# Designing a minibinder for a tail assembly chaperone

Our target is a tail assembly chaperone from the Telluria group, or possibly one domain of it: MIKITPNPTYSTPVTVELPGDNGRVEKVVFTAVFRRLTISEIEDIHKRLAGPTVDADGTADTTVATLNDDELVRDVMVGWKDVQGDDGQQLEFNDANLTALLQIFPVRPTLVRKFFETISNARAKN

Our starting design is a helical minibinder of 66 residues: SAEEIALESLEAFDEEELEEVGEFYENGDFAAAVRVIAKKNKDYPDDPSSAVYIYDALKEYFERRQ

In silico complex, binder last:
Amino acid sequence: MIKITPNPTYSTPVTVELPGDNGRVEKVVFTAVFRRLTISEIEDIHKRLAGPTVDADGTADTTVATLNDDELVRDVMVGWKDVQGDDGQQLEFNDANLTALLQIFPVRPTLVRKFFETISNARAKN
Amino acid sequence: SAEEIALESLEAFDEEELEEVGEFYENGDFAAAVRVIAKKNKDYPDDPSSAVYIYDALKEYFERRQ
């Protein structure tokens, strides 16, 4: 049975590989909560990632707003779990704390990859 | 499939094009990597799942070659 209005979000574990002492890799894990995109929203993201196009006259088509990876993460990520603040408590999901999290390299590229993995896995390989 | 089309596009790129897109991918700048592919390929698919396939193609091409 499929519901016409599915759950609006889904959660996935995200493993971030941080540089560690002595050239080792430190693996840390938190849970990202993503919003469930419609196919129209995925199409819009695709167009905005591709950026402005040029029509047959060579005139730039500026009707498509561009999208960078920071904007993508902020658009699709709506929560998290197991993100710890300096006091050892769970850190609240908000814009300021997300900005701080995204400053930890390589968290942002890891989140982008994980997001597209969740969409790709749901579609199965062709 | 769109993944196969994206992979074939990457395999057809010359060394400068691959270096450019590879630098964007390695630095985690996925949007810039997508734009390099879209700029070079007039047949770039305009279907709603293309971004997913491009990510899969980039991952397949660069991570399996490490």

Let's look at the site. The target offers hydrophobic side chains, including L49, L67, P109, V112, F116 and I119, among charged ones: E17, D69, R108, R113 and K125. Every structure and binding outcome here comes from a prediction model, and none is measured.

The starting design has no reliable predicted position on the target. It is our first reference, meaning the best design so far, on which each step builds and against which it is judged.

## Step 1: V52I

We begin in helix 4 with V52I, which ranks about the same. Isoleucine adds one carbon to a branched side chain, and neither version docks convincingly. We keep valine.

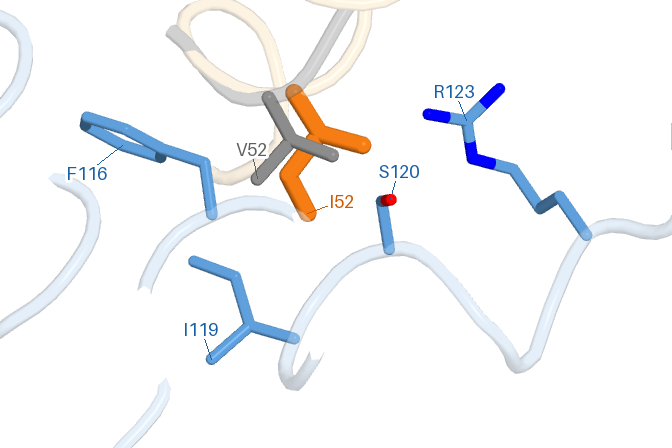
V52I near target F116, I119, S120 and R123, with the old side chain gray, the new one orange and target residues blue. Each close-up shows one of several predicted models, with close polar atoms joined by dashes; the text follows the consensus of the predictions, so the two can differ.

## Step 2: A51S + Y53F + Y55H

Still in helix 4, A51S + Y53F + Y55H ranks worse. Position 51 gains a hydroxyl, 53 loses one, and 55 gets a smaller, more polar ring. Without a dependable complex, we cannot say which matters.

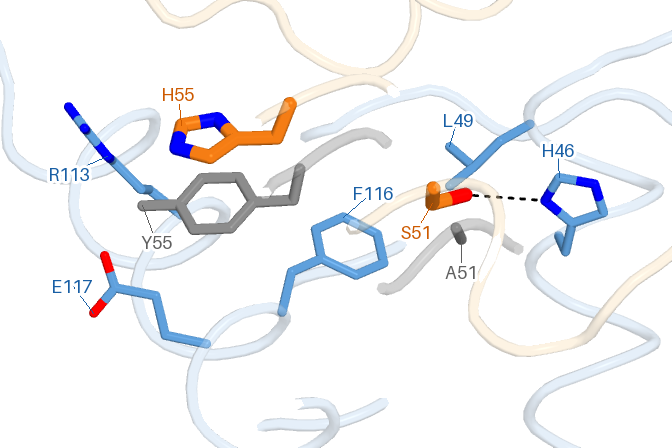
Y55H and A51S, with target H46, L49, R113, F116 and E117.

## Step 3: F24D + D29L + D46I

F24D + D29L + D46I gives a poorer predicted binder. A ring in helix 2 becomes an acid, while two loop acids become hydrophobic. No trustworthy contacts explain the result.

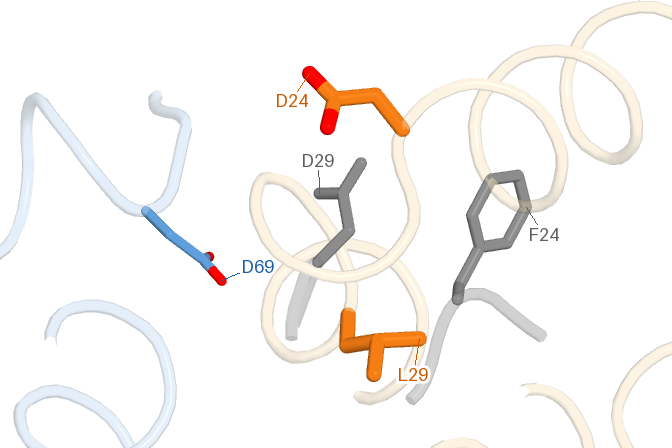
D29L and F24D, with target D69.

## Step 4: K59R

K59R, in helix 4, leaves the ranking essentially level. The positive charge is preserved, the docking stays uncertain, and the reference keeps its lysine.

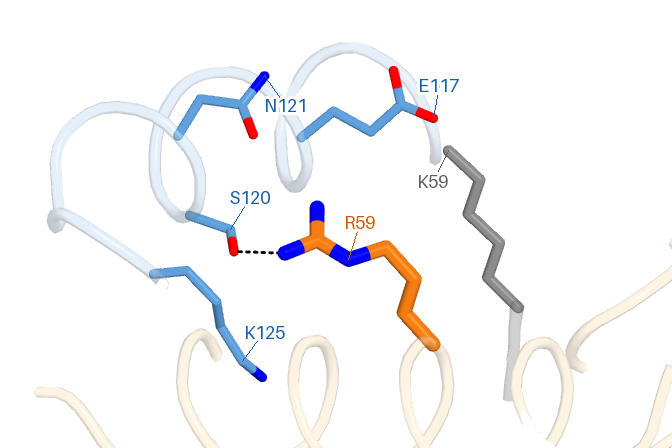
K59R, with target E117, S120, N121 and K125.

## Step 5: A31P

In helix 3, A31P is predicted to weaken binding. Proline restricts the backbone and removes its amide hydrogen, which might matter, though we have no settled interface to check.

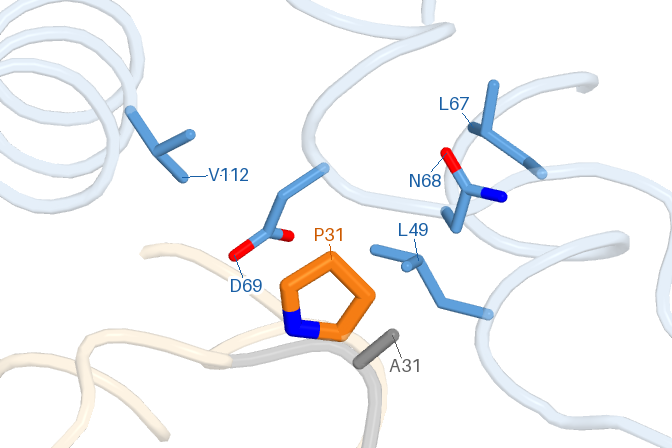
A31P, with target L49, L67, N68, D69 and V112.

## Step 6: Y44F

The loop replacement Y44F makes little difference to the ranking. Removing the hydroxyl leaves the binder's placement unresolved, so tyrosine stays.

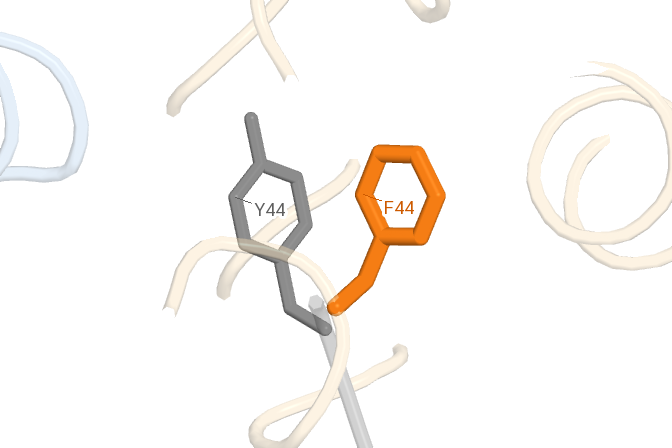
Y44F, with the old binder laid onto the new pose and no target residue near enough to draw.

## Step 7: V34S + R35Y + S49E

Together, V34S + R35Y + S49E rank worse. Helix 3 trades a hydrophobic group for a hydroxyl and a positive charge for a ring, while helix 4 gains an acid. The complex is too uncertain to show why.

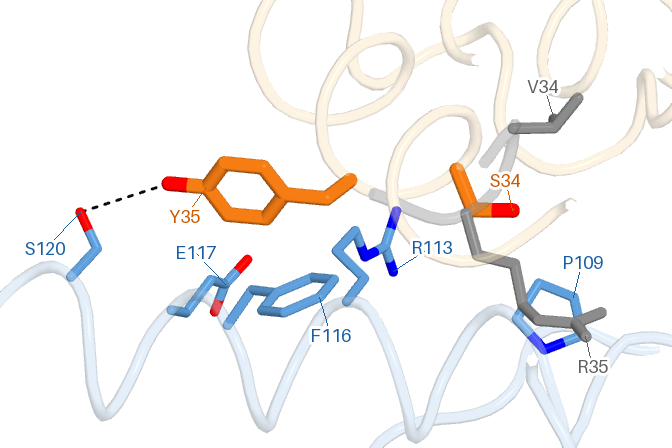
R35Y and V34S, with the old binder laid onto the new pose beside target P109, R113, F116, E117 and S120.

## Step 8: F30Y + A31K + R35W

Predicted binding weakens with F30Y + A31K + R35W. All three put larger side chains on helix 3, and no credible docking emerges. The starting design remains the reference.

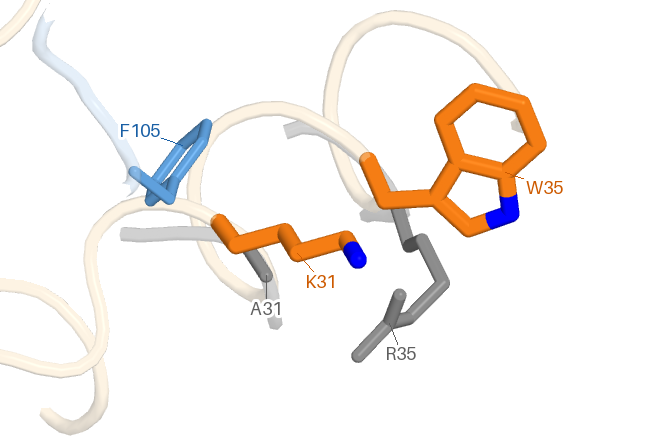
R35W and A31K, with target F105.

## Step 9: A31L + V52A + Y55W

A31L + V52A + Y55W ranks far better and becomes the reference. Now we have an interface we can read.

In helix 3, L31 rests against target L67, N68, D69 and F116, and its backbone hydrogen-bonds to D69. In helix 4, the small A52 meets target F116 and E117, while W55 lies against target P109 and R113.

Leucine plausibly fills hydrophobic space that alanine cannot reach, and tryptophan's broad face suits a proline ring and an arginine's long side chain. The replacements arrive together, however, so the credit belongs to the set.

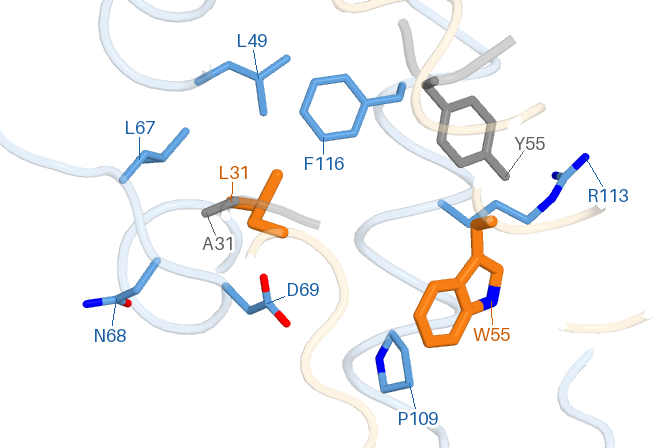
A31L and Y55W, with target L49, L67, N68, D69, P109, R113 and F116.

## Step 10: F30L + L31Y + A52G

F30L + L31Y + A52G is a far poorer predicted binder. In the reference, F30 of helix 3 nestles among target P109, V112, R113 and F116, with its backbone hydrogen-bonded to D69. Binder L31 and A52 also touch that same F116. After the change, reliable docking disappears, perhaps because so much of the surface facing this ring is reshaped at once.

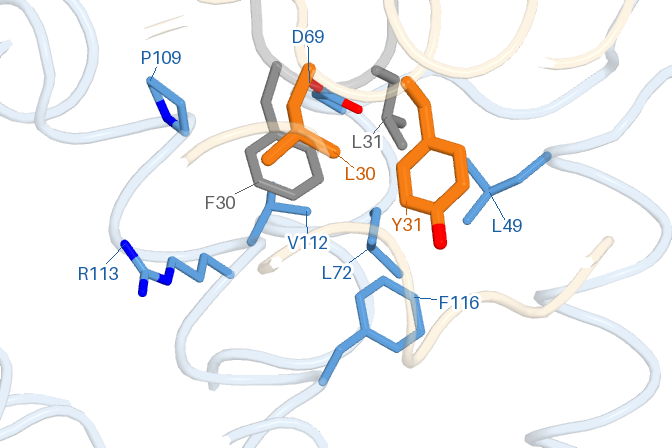
L31Y and F30L, with target L49, D69, L72, P109, V112, R113 and F116.

## Step 11: G28L

On its own, G28L ranks far worse. This glycine, in the loop before helix 3, only grazes target D69, F105, R108 and P109. Leucine makes fuller contact, with target F105, P106 and P109, but look elsewhere: binder D29 loses its salt bridge to target R108, and binder R35 loses its hydrogen bond to the backbone of target R48.

The loop probably needs glycine's small size or flexibility. New packing in one place can come at the expense of interactions in another.

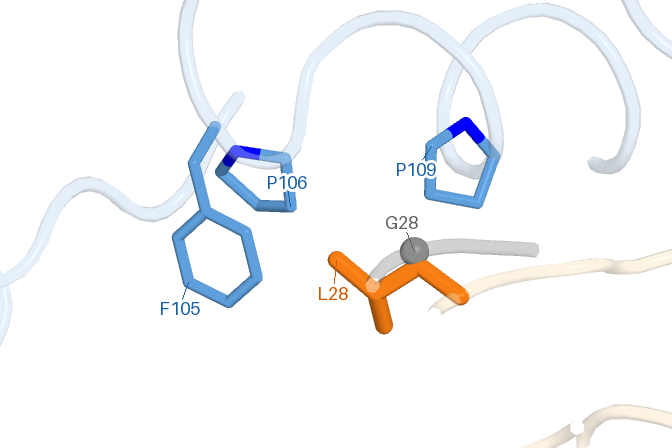
G28L, with target F105, P106 and P109.

## Step 12: N27F + D29W + L31M

N27F + D29W + L31M is predicted to weaken binding greatly. Beforehand, N27 in helix 2 just brushes target F105, binder D29 pairs with target R108, and binder L31 sits against the target's L67 region. Afterward, the binder has no dependable placement. Losing the charge pair while adding bulk is one possible cause.

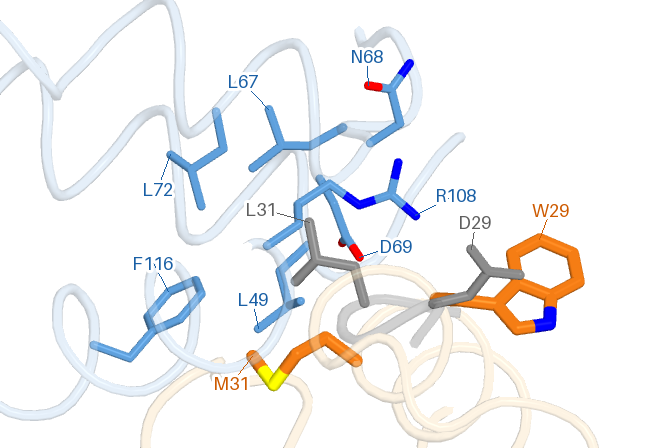
L31M and D29W, with the variant laid onto the earlier pose near target L49, L67, D69, R108 and F116.

## Step 13: D47N + A51L + D56F

With D47N + A51L + D56F, the design ranks far worse. Loop position 47 gives up a faint contact with target H46. In helix 4, A51 touches only target F116, whereas leucine also reaches target I42, I45 and H46. Binder D56 forms a salt bridge with target R113, whereas phenylanine merely skims target S120.

The binder shifts. It gains some packing, but its D29 separates from target R108, and its F30 loses target D69 and V112. The added bulk may pull it out of register with its polar partners.

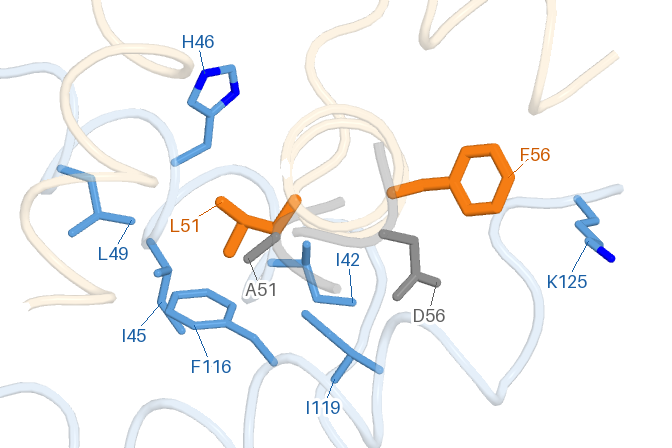
A51L and D56F, with the old binder laid onto the new pose among target I42, I45, H46, L49, F116, I119 and K125.

## Step 14: S49E

S49E is predicted to strengthen binding, and it joins the reference. Near the start of helix 4, serine touches target S120; the longer glutamate reaches target N121 and A122, without forming a salt bridge itself.

Elsewhere, binder E3 pairs with target K125, the backbone of binder G28 hydrogen-bonds to target R108, and binder D46 meets target L49. Binder A52 leaves target F116 and E117. The benefit may come from this wider adjustment. Recall that S49E also appears in step 7, where its companions and background differ: a losing combination can hide a useful replacement.

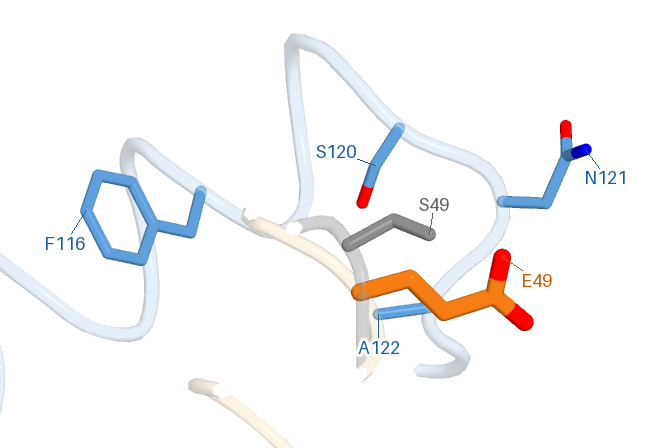
S49E, with target F116, S120, N121 and A122.

## Step 15: A2P + F30L + P45A

A2P + F30L + P45A yields a much poorer predicted binder. Neither position 2 in helix 1 nor loop position 45 holds a lasting target contact, before or after. Leucine at 30 keeps phenylalanine's contacts except for target F116. The binder moves, its L31 also leaves F116, and its E3 parts from target K125. Leucine may be too short here, although the proline changes could affect the fold.

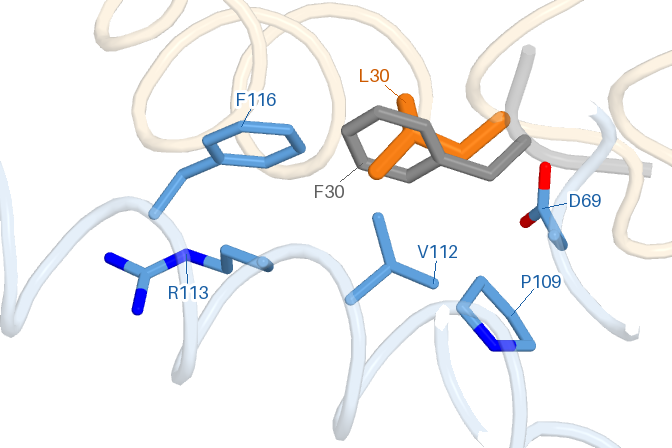
F30L, with target D69, P109, V112, R113 and F116.

## Step 16: A6I + D46R + I54V

A6I + D46R + I54V ranks worse. Positions 6 and 54, in helices 1 and 4, stay off the interface. At loop position 46, aspartate's contact with target L49 gives way to arginine touching target A50 and hydrogen-bonding to its backbone. Despite gains elsewhere, binder E3, R35 and E49 lose their links to target K125, R48 and N121, respectively, which may outweigh the new bond.

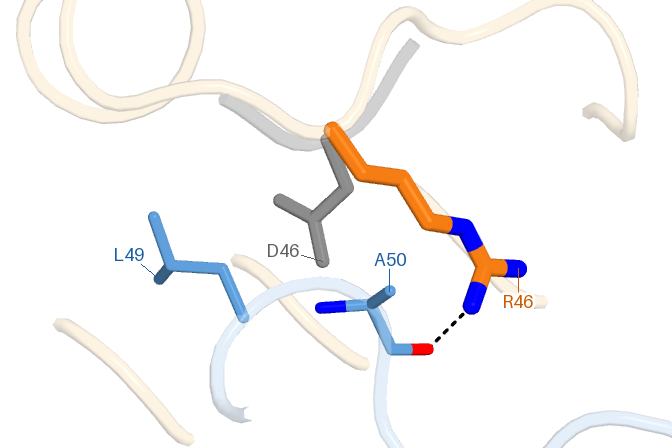
D46R, with target L49 and A50.

## Step 17: F30L + A51I + K59Y

Predicted binding weakens sharply with F30L + A51I + K59Y. Again, leucine at 30 misses target F116. Isoleucine at 51 keeps that ring and adds target L49. Tyrosine at 59 exchanges lysine's salt bridge to target E17 for a hydrogen bond and packing. Binder D46 and P48 both lose target L49, so the larger residue at 51 may be displacing its neighbors.

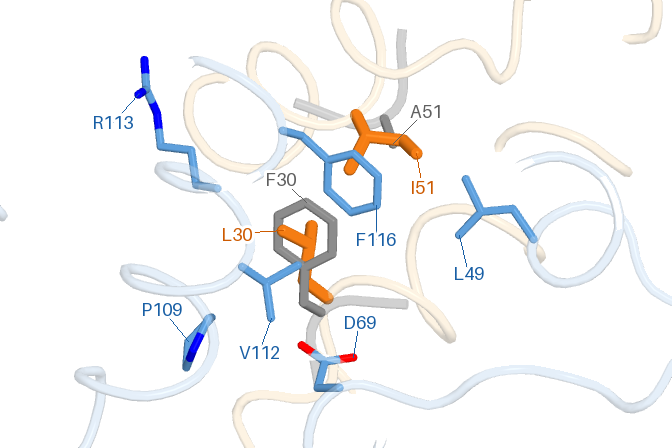
F30L and A51I, with target L49, D69, P109, V112, R113 and F116.

## Step 18: F30L + P45A + A51I

F30L + P45A + A51I ranks far worse. Alanine at 45 lightly brushes target H46, and isoleucine at 51 retains target F116. Binder positions 30 and 31 both lose that ring, although L31 finds target L49, L72 and V112. The polar links to target K125 and R48 also go.

Every variant containing F30L ranks far worse, making it a strong suspect, but it is never tested alone.

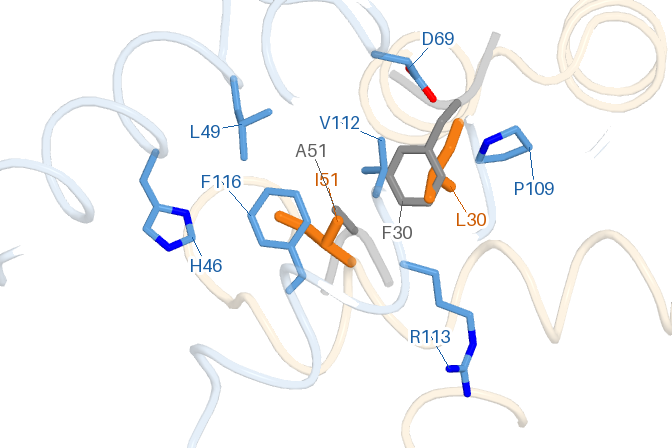
F30L and A51I, with target H46, L49, D69, P109, V112, R113 and F116.

## The resulting design

The best design comes from step 14 and carries A31L + S49E + V52A + Y55W. It ranks far better than the start, with a confidently predicted interface.

Its sequence is: SAEEIALESLEAFDEEELEEVGEFYENGDFLAAVRVIAKKNKDYPDDPESAAYIWDALKEYFERRQ

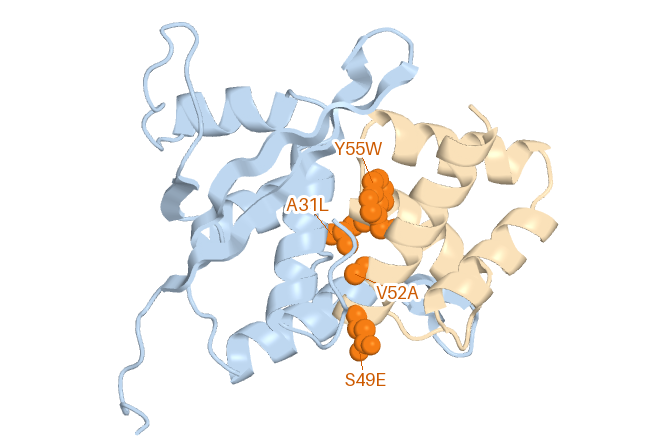
The final complex, with the target pale blue, the binder pale orange and side chains that differ from the start as orange spheres.

## What this target wants

The predictions favor a hydrophobic center around target F116, supplied by binder F30, L31, P48 and A51. They point to an aromatic ring at 30, leucine at 31, small side chains at 51 and 52, and tryptophan at 55 against target P109 and R113. These preferences are inferred mostly from combined replacements.

Around that center, they favor matched charges: binder E3 with target K125, binder D29 with target R108, binder D56 with target R113, and binder K59 with target E17. The binder's backbone at 30 and 31 hydrogen-bonds to target D69, while its R35 and Y53 bond to the target's backbone. Single replacements give the clearest evidence, supporting glycine over leucine at 28 and glutamate over serine at 49.

Finally, the predictions argue against crowding the loop at 28 and 29, shrinking F30, putting proline at 31, enlarging A51, or trading salt bridges for aromatic bulk. Extra hydrophobic contact is a poor bargain here when it disturbs the fit around target F116 or the polar links surrounding it.